Designing a minibinder against bacterial thioredoxin

The binder covers a surface of bacterial thioredoxin that takes in the active-site loop, neighbouring loops and the edge of a strand. This patch combines hydrophobic side chains with exposed backbone, and has charged residues around its rim.

Target sequence: MGANTVAVTDATFKDQVLESNGPVLVDFWATWCGPCRMIAPVLEEIARDHSDKLTVAKVDVDENPGVARDYKIMSIPTMMLFENGKPTKTIVGVKGKAALMRDLDSVLGTNA

Starting binder, a helical design of 94 residues: GDDDDEENVRAQERFIDELARAVREDPEGLEKSLRRLIRRNRRALRKLGFLEILKSPEAIEGFIAHLRRNPLPGVSEAQAERLRKALLRILARQ

Here is the predicted structure of the unmutated complex.
């Protein structure tokens, strides 16, 4: 859990993600997932640099099986972009910052 | 929306479907079926980060625990245990 990302749980997912006033990128991770740990610093950078346009939330799938089941998270890392309470993009696997920023351009680049 | 993102989602879905099918339909030959499945999908599994998970007993155990909470279609608890053992045997023989 980094300084710029927010930990979200089964109990808080509705308030912090579905009812958020802005877009939320949700990172589904677990401690046993080496690749998840590799992308964590990238997500912290994005969260820090774009806090006025995007919230980055982290959901530990071992501690929060309800949300993981609801969104059918079968493998990790998986990230889901939520806009107006609905998932608009699913990003599975490992990506570098540049590729991830391209995926997020719709919410970061044009004030959409 | 990127074509690459959609391709990765489909590759994950295909792999998960093939995995579930192997466990249901070939439990006695599961290790051999899994080796073939992993070999056939190696490039996609690398992009998904799954090959790295297969290199660690701890990550295999975590993956299986996750699948037990989010069961594969038609896969029983006993079959999930067989999958766990097969993946650990594949790791041990590398």
């Amino acid at each position: 859990m980094g300084a710029n990302t927010v930990a979200v749980t089964d109990a808080t997912f509705k308030d912090q993600v579905l009812e958020s006033n802005g877009p939320v990128l949700v990172d589904f991770w677990a401690t046993w997932c080496g690749p998840c740990r590799m992308i964590a610093p990238v997500l912290e950078e994005i969260a820090r640099d774009h806090s006025d346009k995007l919230t980055v939330a982290k959901v530990d799938v071992d501690e929060n099986p309800g949300v993981a089941r609801d969104y059918k998270i079968m493998s990790i890392p998986t990230m889901m972009l939520f806009e107006n309470g609905k998932p608009t993009k699913t990003i599975v696997g490992v990506k570098g910052k540049a590729a991830l920023m391209r995926d997020l351009d719709s919410v970061l680049g044009t004030n959409a | 929306g990127d074509d690459d993102d959609e391709e990765n989602v489909r590759a994950q879905e295909r792999f998960i479907d093939e995995l579930a099918r192997a466990v249901r339909e070939d439990p006695e030959g599961l290790e051999k079926s899994l080796r073939r499945l992993i070999r056939r999908n190696r490039r996609a599994l690398r992009k998904l980060g799954f090959l790295e998970i297969l290199k660690s007993p701890e990550a295999i155990e975590g993956f299986i625990a996750h699948l037990r909470r989010n069961p594969l279609p038609g896969v029983s608890e006993a079959q999930a245990e067989r999958l766990r053992k097969a993946l650990l045997r594949i790791l041990a023989r590398q």

Every structure and binding verdict here comes from computation, and none from measurement. Each design makes one replacement in the current lead, initially the starting binder, and is compared with it.

1. Problem: Classify the F50L design as affinity-enhancing, affinity-reducing or neutral. Solution: Strongly affinity-enhancing, by prediction. In the binder's third helix, Phe50 has no lasting contact with the target, whereas Leu50 rests against target Ser75. The smaller, branched side chain probably fits where the flat ring cannot settle. This design becomes the current lead.

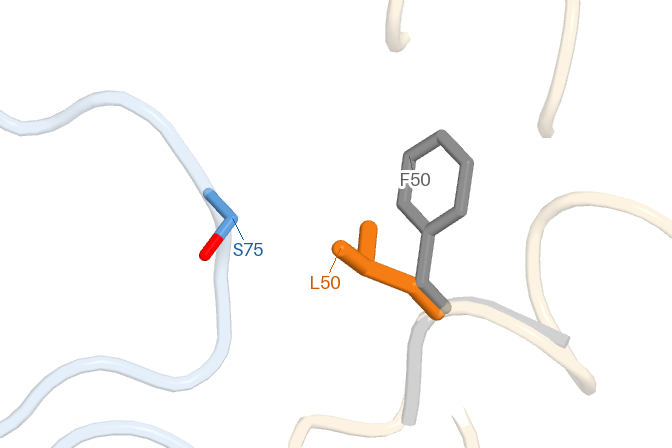
F50L beside target Ser75, with the old side chain gray, the new one orange and the target residue blue. In every panel, a dashed line is a polar contact in that particular model; some don't hold up in repeat predictions, and the text doesn't count them.

2. Problem: Could you say whether, after E52D, the binder attaches better than before? Solution: No, it is predicted to attach far less well. Glu52, in the binder's third helix, lies against target Pro35; with aspartate, the binder cannot be placed reliably. The charge is unchanged, so shorter reach may be the difficulty, at least in this version of the interface. Glu52 stays.

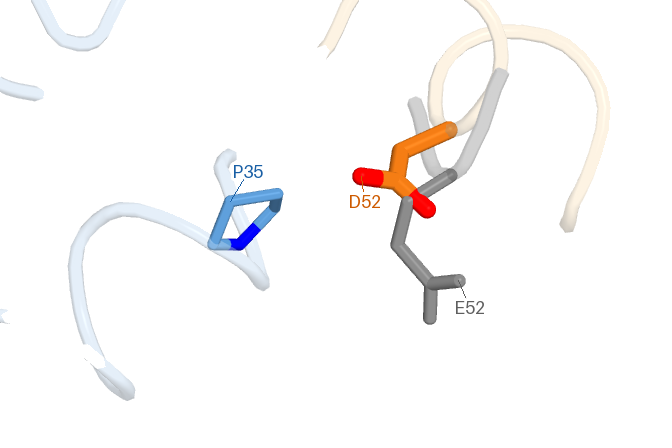
E52D beside target Pro35.

3. Problem: Gain, loss or no change from D2N? Solution: A predicted loss. Asp2, in the binder's first helix, forms a salt bridge with target Lys89 while sitting near the like-charged target Asp103. Asparagine removes that repulsion but keeps only a hydrogen bond to the lysine. The salt bridge seems worth more than the repulsion costs, and Asp2 is kept.

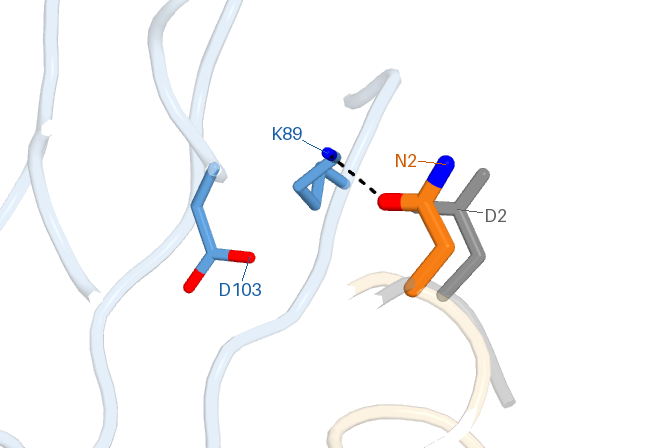
D2N with target Lys89 and Asp103.

4. Problem: If L67A went into the binder, would the complex be more or less stable? Solution: Much less stable, as modelled. Leu67, in the binder's fourth helix, presses against target Met74, a contact that alanine does not maintain. Binder Gln12 also loses its hydrogen bond to the backbone of target Ser75, suggesting that the leucine helps seat other parts of the interface. The current lead stands.

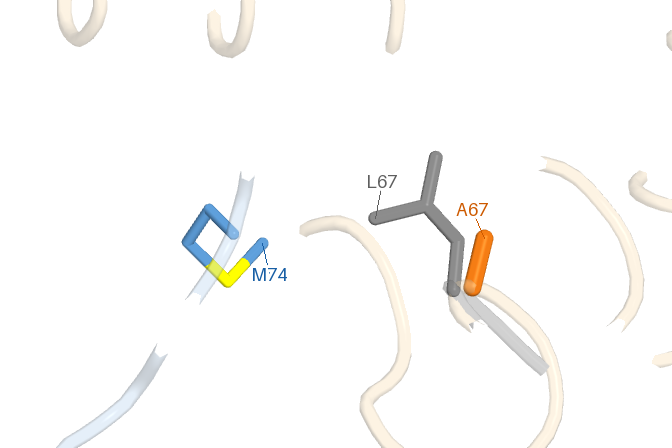
L67A beside target Met74.

5. Problem: The claim is that the Q12T design binds better than the current lead. Agree or disagree? Solution: Disagree; its predicted binding is far worse. From the binder's first helix, Gln12 contacts target Met74, Ser75 and Val92, and hydrogen-bonds to both the side chain and backbone of that serine. Threonine only grazes Ser75 and Val92, and binder Leu50 loses its contact with Ser75. Threonine is polar too, but apparently too short for this job. Gln12 remains.

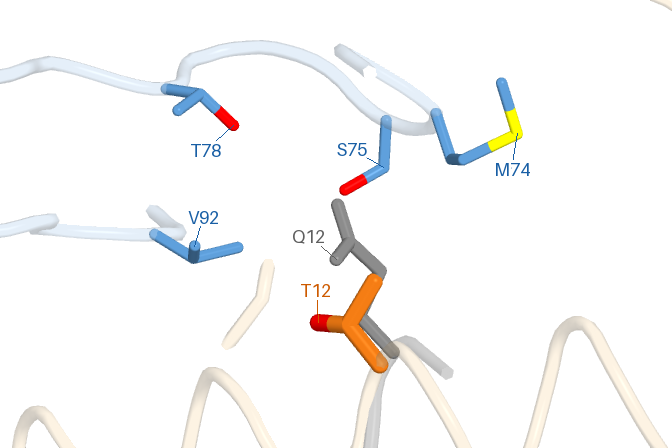
Q12T with target Met74, Ser75, Thr78 and Val92.

6. Problem: Does the H66W design retain less affinity than the current lead? Solution: Yes, it is expected to retain far less. His66, in the binder's fourth helix, leans on target Val61 and hydrogen-bonds to the backbone of target Ile73. With tryptophan, no dependable arrangement of the complex emerges. The larger ring may be unable to fit while making that bond, and histidine stays.

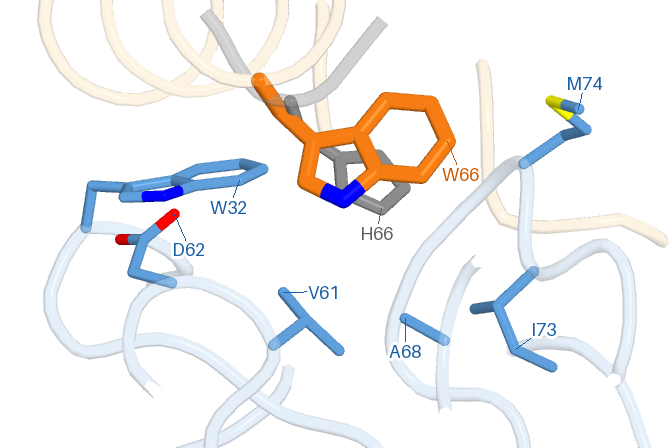
H66W with target Trp32, Val61, Asp62, Ala68, Ile73 and Met74.

7. Problem: Is the A59W design affinity-enhancing, affinity-reducing or neutral? Solution: Sharply affinity-reducing, by computation. Ala59, in the binder's fourth helix, sits against target Trp32, and the replacement leaves the binder's position uncertain. Where a methyl group already reaches the target, a double ring probably crowds it. The current lead is unchanged.

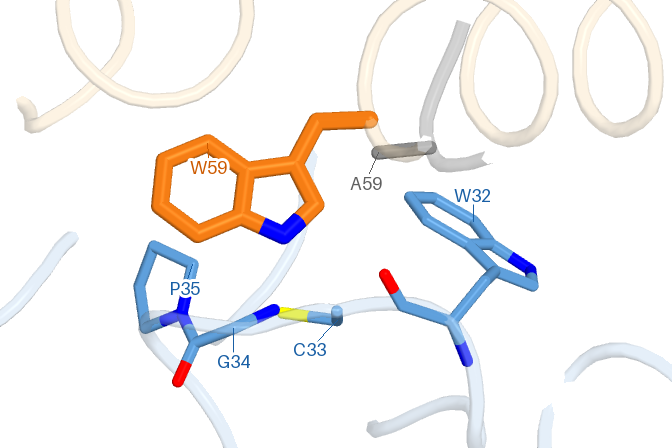
A59W with target Trp32, Cys33, Gly34 and Pro35.

8. Problem: After K47W, does the binder attach better than before? Solution: No, its modelled attachment is far weaker. Lys47, in the binder's second helix, makes a backbone-to-backbone hydrogen bond with target Val94; the tryptophan design has no trustworthy binding geometry. Tryptophan has the same backbone groups, so that contact alone does not explain the result. Added bulk or lost charge could be responsible. Lys47 is retained.

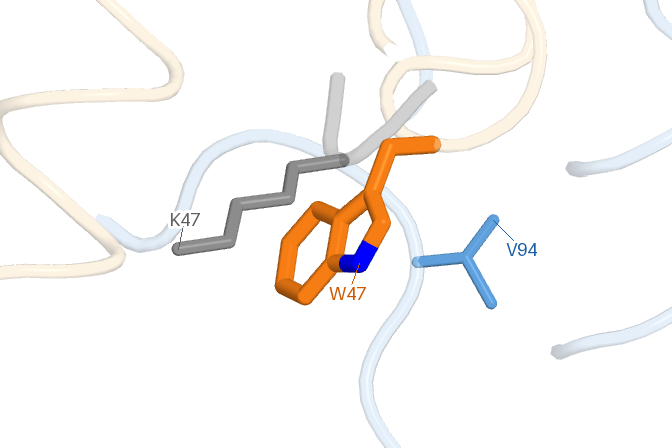
K47W beside target Val94.

9. Problem: Does G62Q bring a gain, a loss or no change? Solution: A large predicted loss. Gly62, in the binder's fourth helix, just brushes target Trp32, and with glutamine the docking becomes unreliable. Glutamine generally suits helices better, but here the absence of a side chain may let the helix approach closely. Glycine stays.

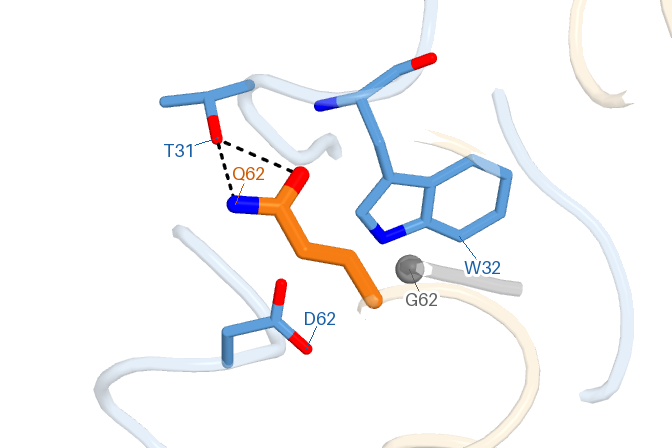
G62Q with target Thr31, Trp32 and Asp62.

10. Problem: With A59V in the binder, would the complex be more or less stable? Solution: Far less stable, by prediction. Binder Ala59 fits against target Trp32, but valine, like tryptophan before it, yields no convincing placement. Since even this modest enlargement fares badly, the space is probably tight, although valine's weaker preference for helices may contribute. Alanine is kept.

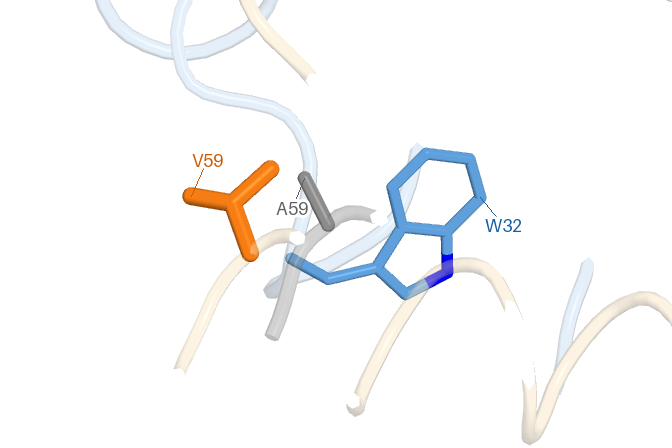
A59V beside target Trp32.

11. Problem: Suppose someone claims that the G1R design binds better than the current lead. Agree or disagree? Solution: Disagree; it is predicted to bind worse. Gly1, at the binder's amino terminus, lightly touches target Asp103. Arginine could in principle pair with that acid, yet it makes no persistent target contact. These contacts leave the decline unexplained, and the current lead stands.

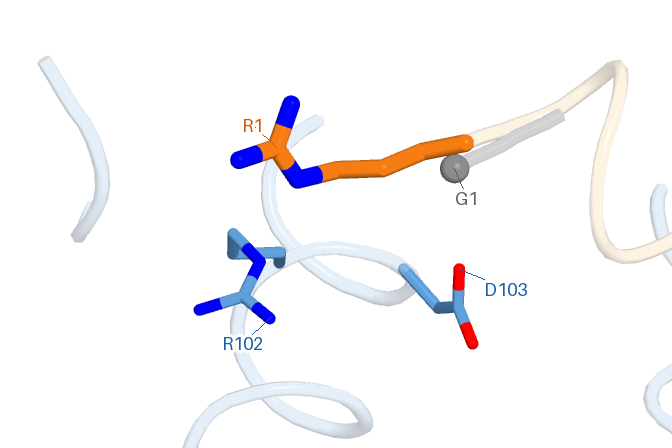
G1R with target Arg102 and Asp103.

12. Problem: Does the F63Y design retain less affinity than the current lead? Solution: No, it is predicted to hold more. Phe63, in the binder's fourth helix, lies against target Trp32. Tyrosine preserves that contact and adds a hydrogen bond to the backbone of target Met74, presumably the source of the gain. The binder's first helix also changes its contacts: Val9 now meets target Val92, while Gln12 no longer does, and Asn8 and Gln12 lose their hydrogen bonds to the target backbone at Val92 and Ser75, respectively. This design, carrying F50L and F63Y, becomes the current lead.

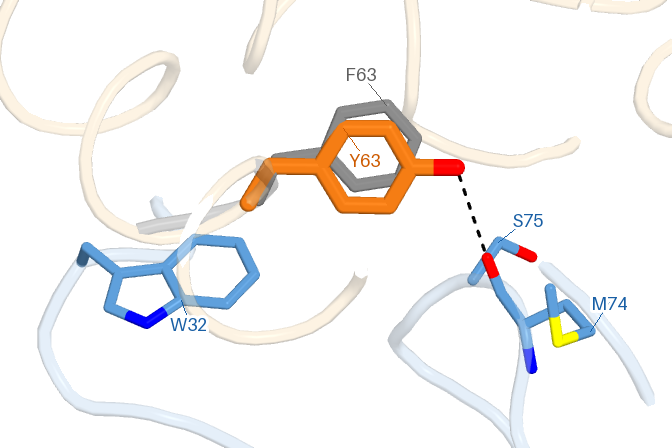
F63Y with target Trp32, Met74 and Ser75.

13. Problem: Is the E77P design best classed as affinity-enhancing, affinity-reducing or neutral? Solution: Neutral, as computed. At this position in the binder's fifth helix, neither glutamate nor proline consistently engages the target. Proline often disturbs helices, but any disturbance here seems not to reach the interface. The current lead keeps Glu77.

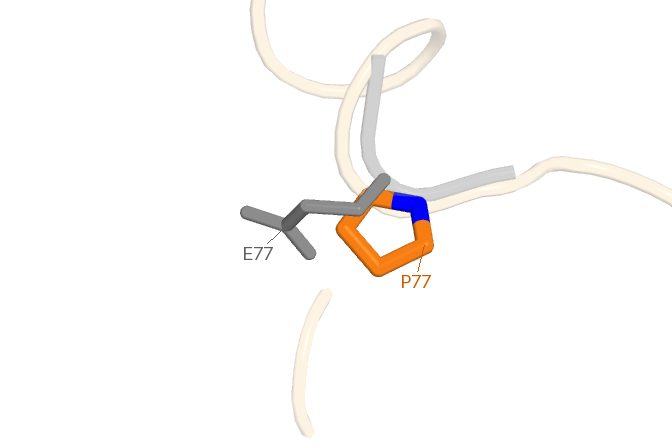
E77P, with no target residue near enough to be drawn.

14. Problem: With E52D made in the current lead, which now carries Tyr63, does the binder attach better? Solution: No, it is expected to attach about as before. Binder Asp52 contacts target Pro35 just as Glu52 does, while binder Gln12 takes over from Val9 against target Val92. The same replacement is very costly in design 2, which differs only at binder position 63. Perhaps the tyrosine's hydrogen bond steadies the complex enough to tolerate the shorter acid. Glu52 nevertheless stays.

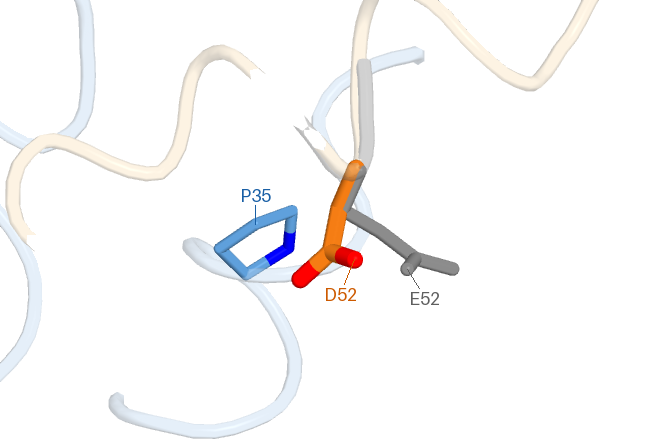
E52D next to target Pro35.

15. Problem: Gain, loss or no change from G49V? Solution: A heavy loss in predicted binding. Gly49, in the loop between the binder's second and third helices, skims target Pro35 and Val94. With valine, the complex cannot be modelled with confidence. A branched side chain may crowd the target or resist a turn that glycine makes easily. Glycine remains.

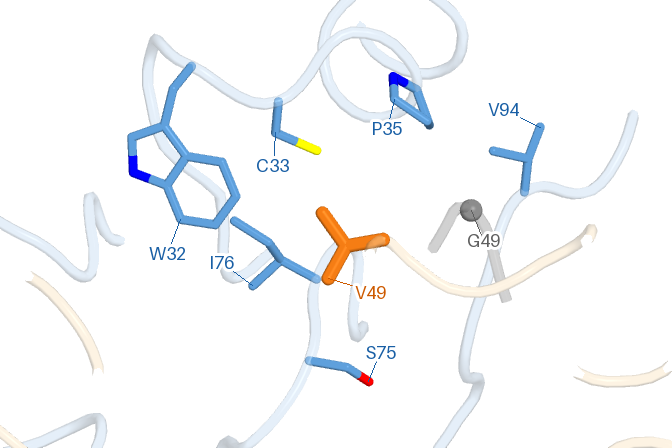
G49V with target Trp32, Cys33, Pro35, Ser75, Ile76 and Val94.

16. Problem: If L72H went into the binder, would the complex be more or less stable? Solution: Much less stable, as modelled. Leu72, in a binder loop, scarcely reaches target Met74, whereas histidine settles against it. Binder Asn8 and Gln12 regain their hydrogen bonds to the target backbone, but binder Val9 leaves target Val92, and binder Tyr63 loses its bond to the backbone of target Met74. These losses may outweigh the new contacts. The replacement is not kept.

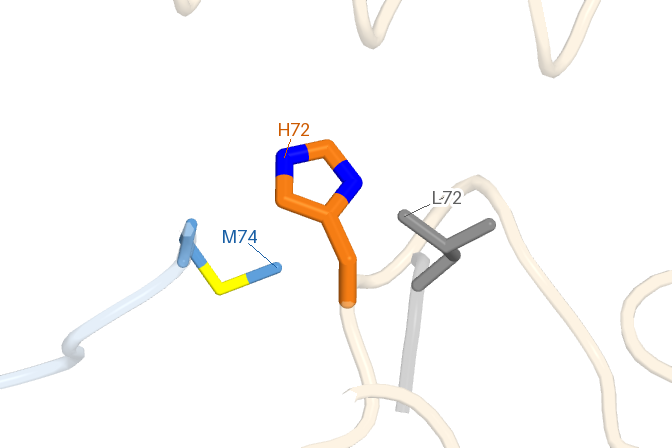
L72H beside target Met74.

The overall best is design 12, carrying F50L and F63Y. It has a confidently modelled interface and is predicted to bind far better than the starting binder.

Final sequence: GDDDDEENVRAQERFIDELARAVREDPEGLEKSLRRLIRRNRRALRKLGLLEILKSPEAIEGYIAHLRRNPLPGVSEAQAERLRKALLRILARQ

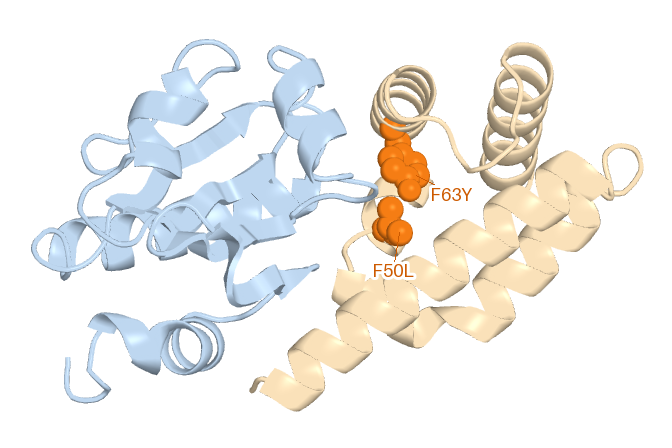
The final complex, with the target pale blue, the binder pale orange and the side chains introduced by F50L and F63Y as orange spheres.

What, then, does this thioredoxin want from a binder? The predictions favor closely fitted hydrophobic contacts, reinforced by hydrogen bonds to its backbone. Binder Ile53, Ala59 and Tyr63 cover target Trp32; binder Ile16 meets target Met74; and binder Val9 and Leu48 meet target Val92. In the binder, leucine is preferred to phenylalanine at position 50, to alanine at 67 and to histidine at 72.

For the polar contacts, the predictions favor binder Gln12 reaching target Ser75, with binder Tyr63, His66 and Lys47 bonding to the target backbone at Met74, Ile73 and Val94. At the rim, they favor an acid at binder position 2 opposite target Lys89. Above all, they argue against shortening the binder's Gln12 or Leu67, placing tryptophan at its positions 47 or 66, or enlarging its Gly49, Ala59 or Gly62, which seem to need to stay small beside the target's active-site loop.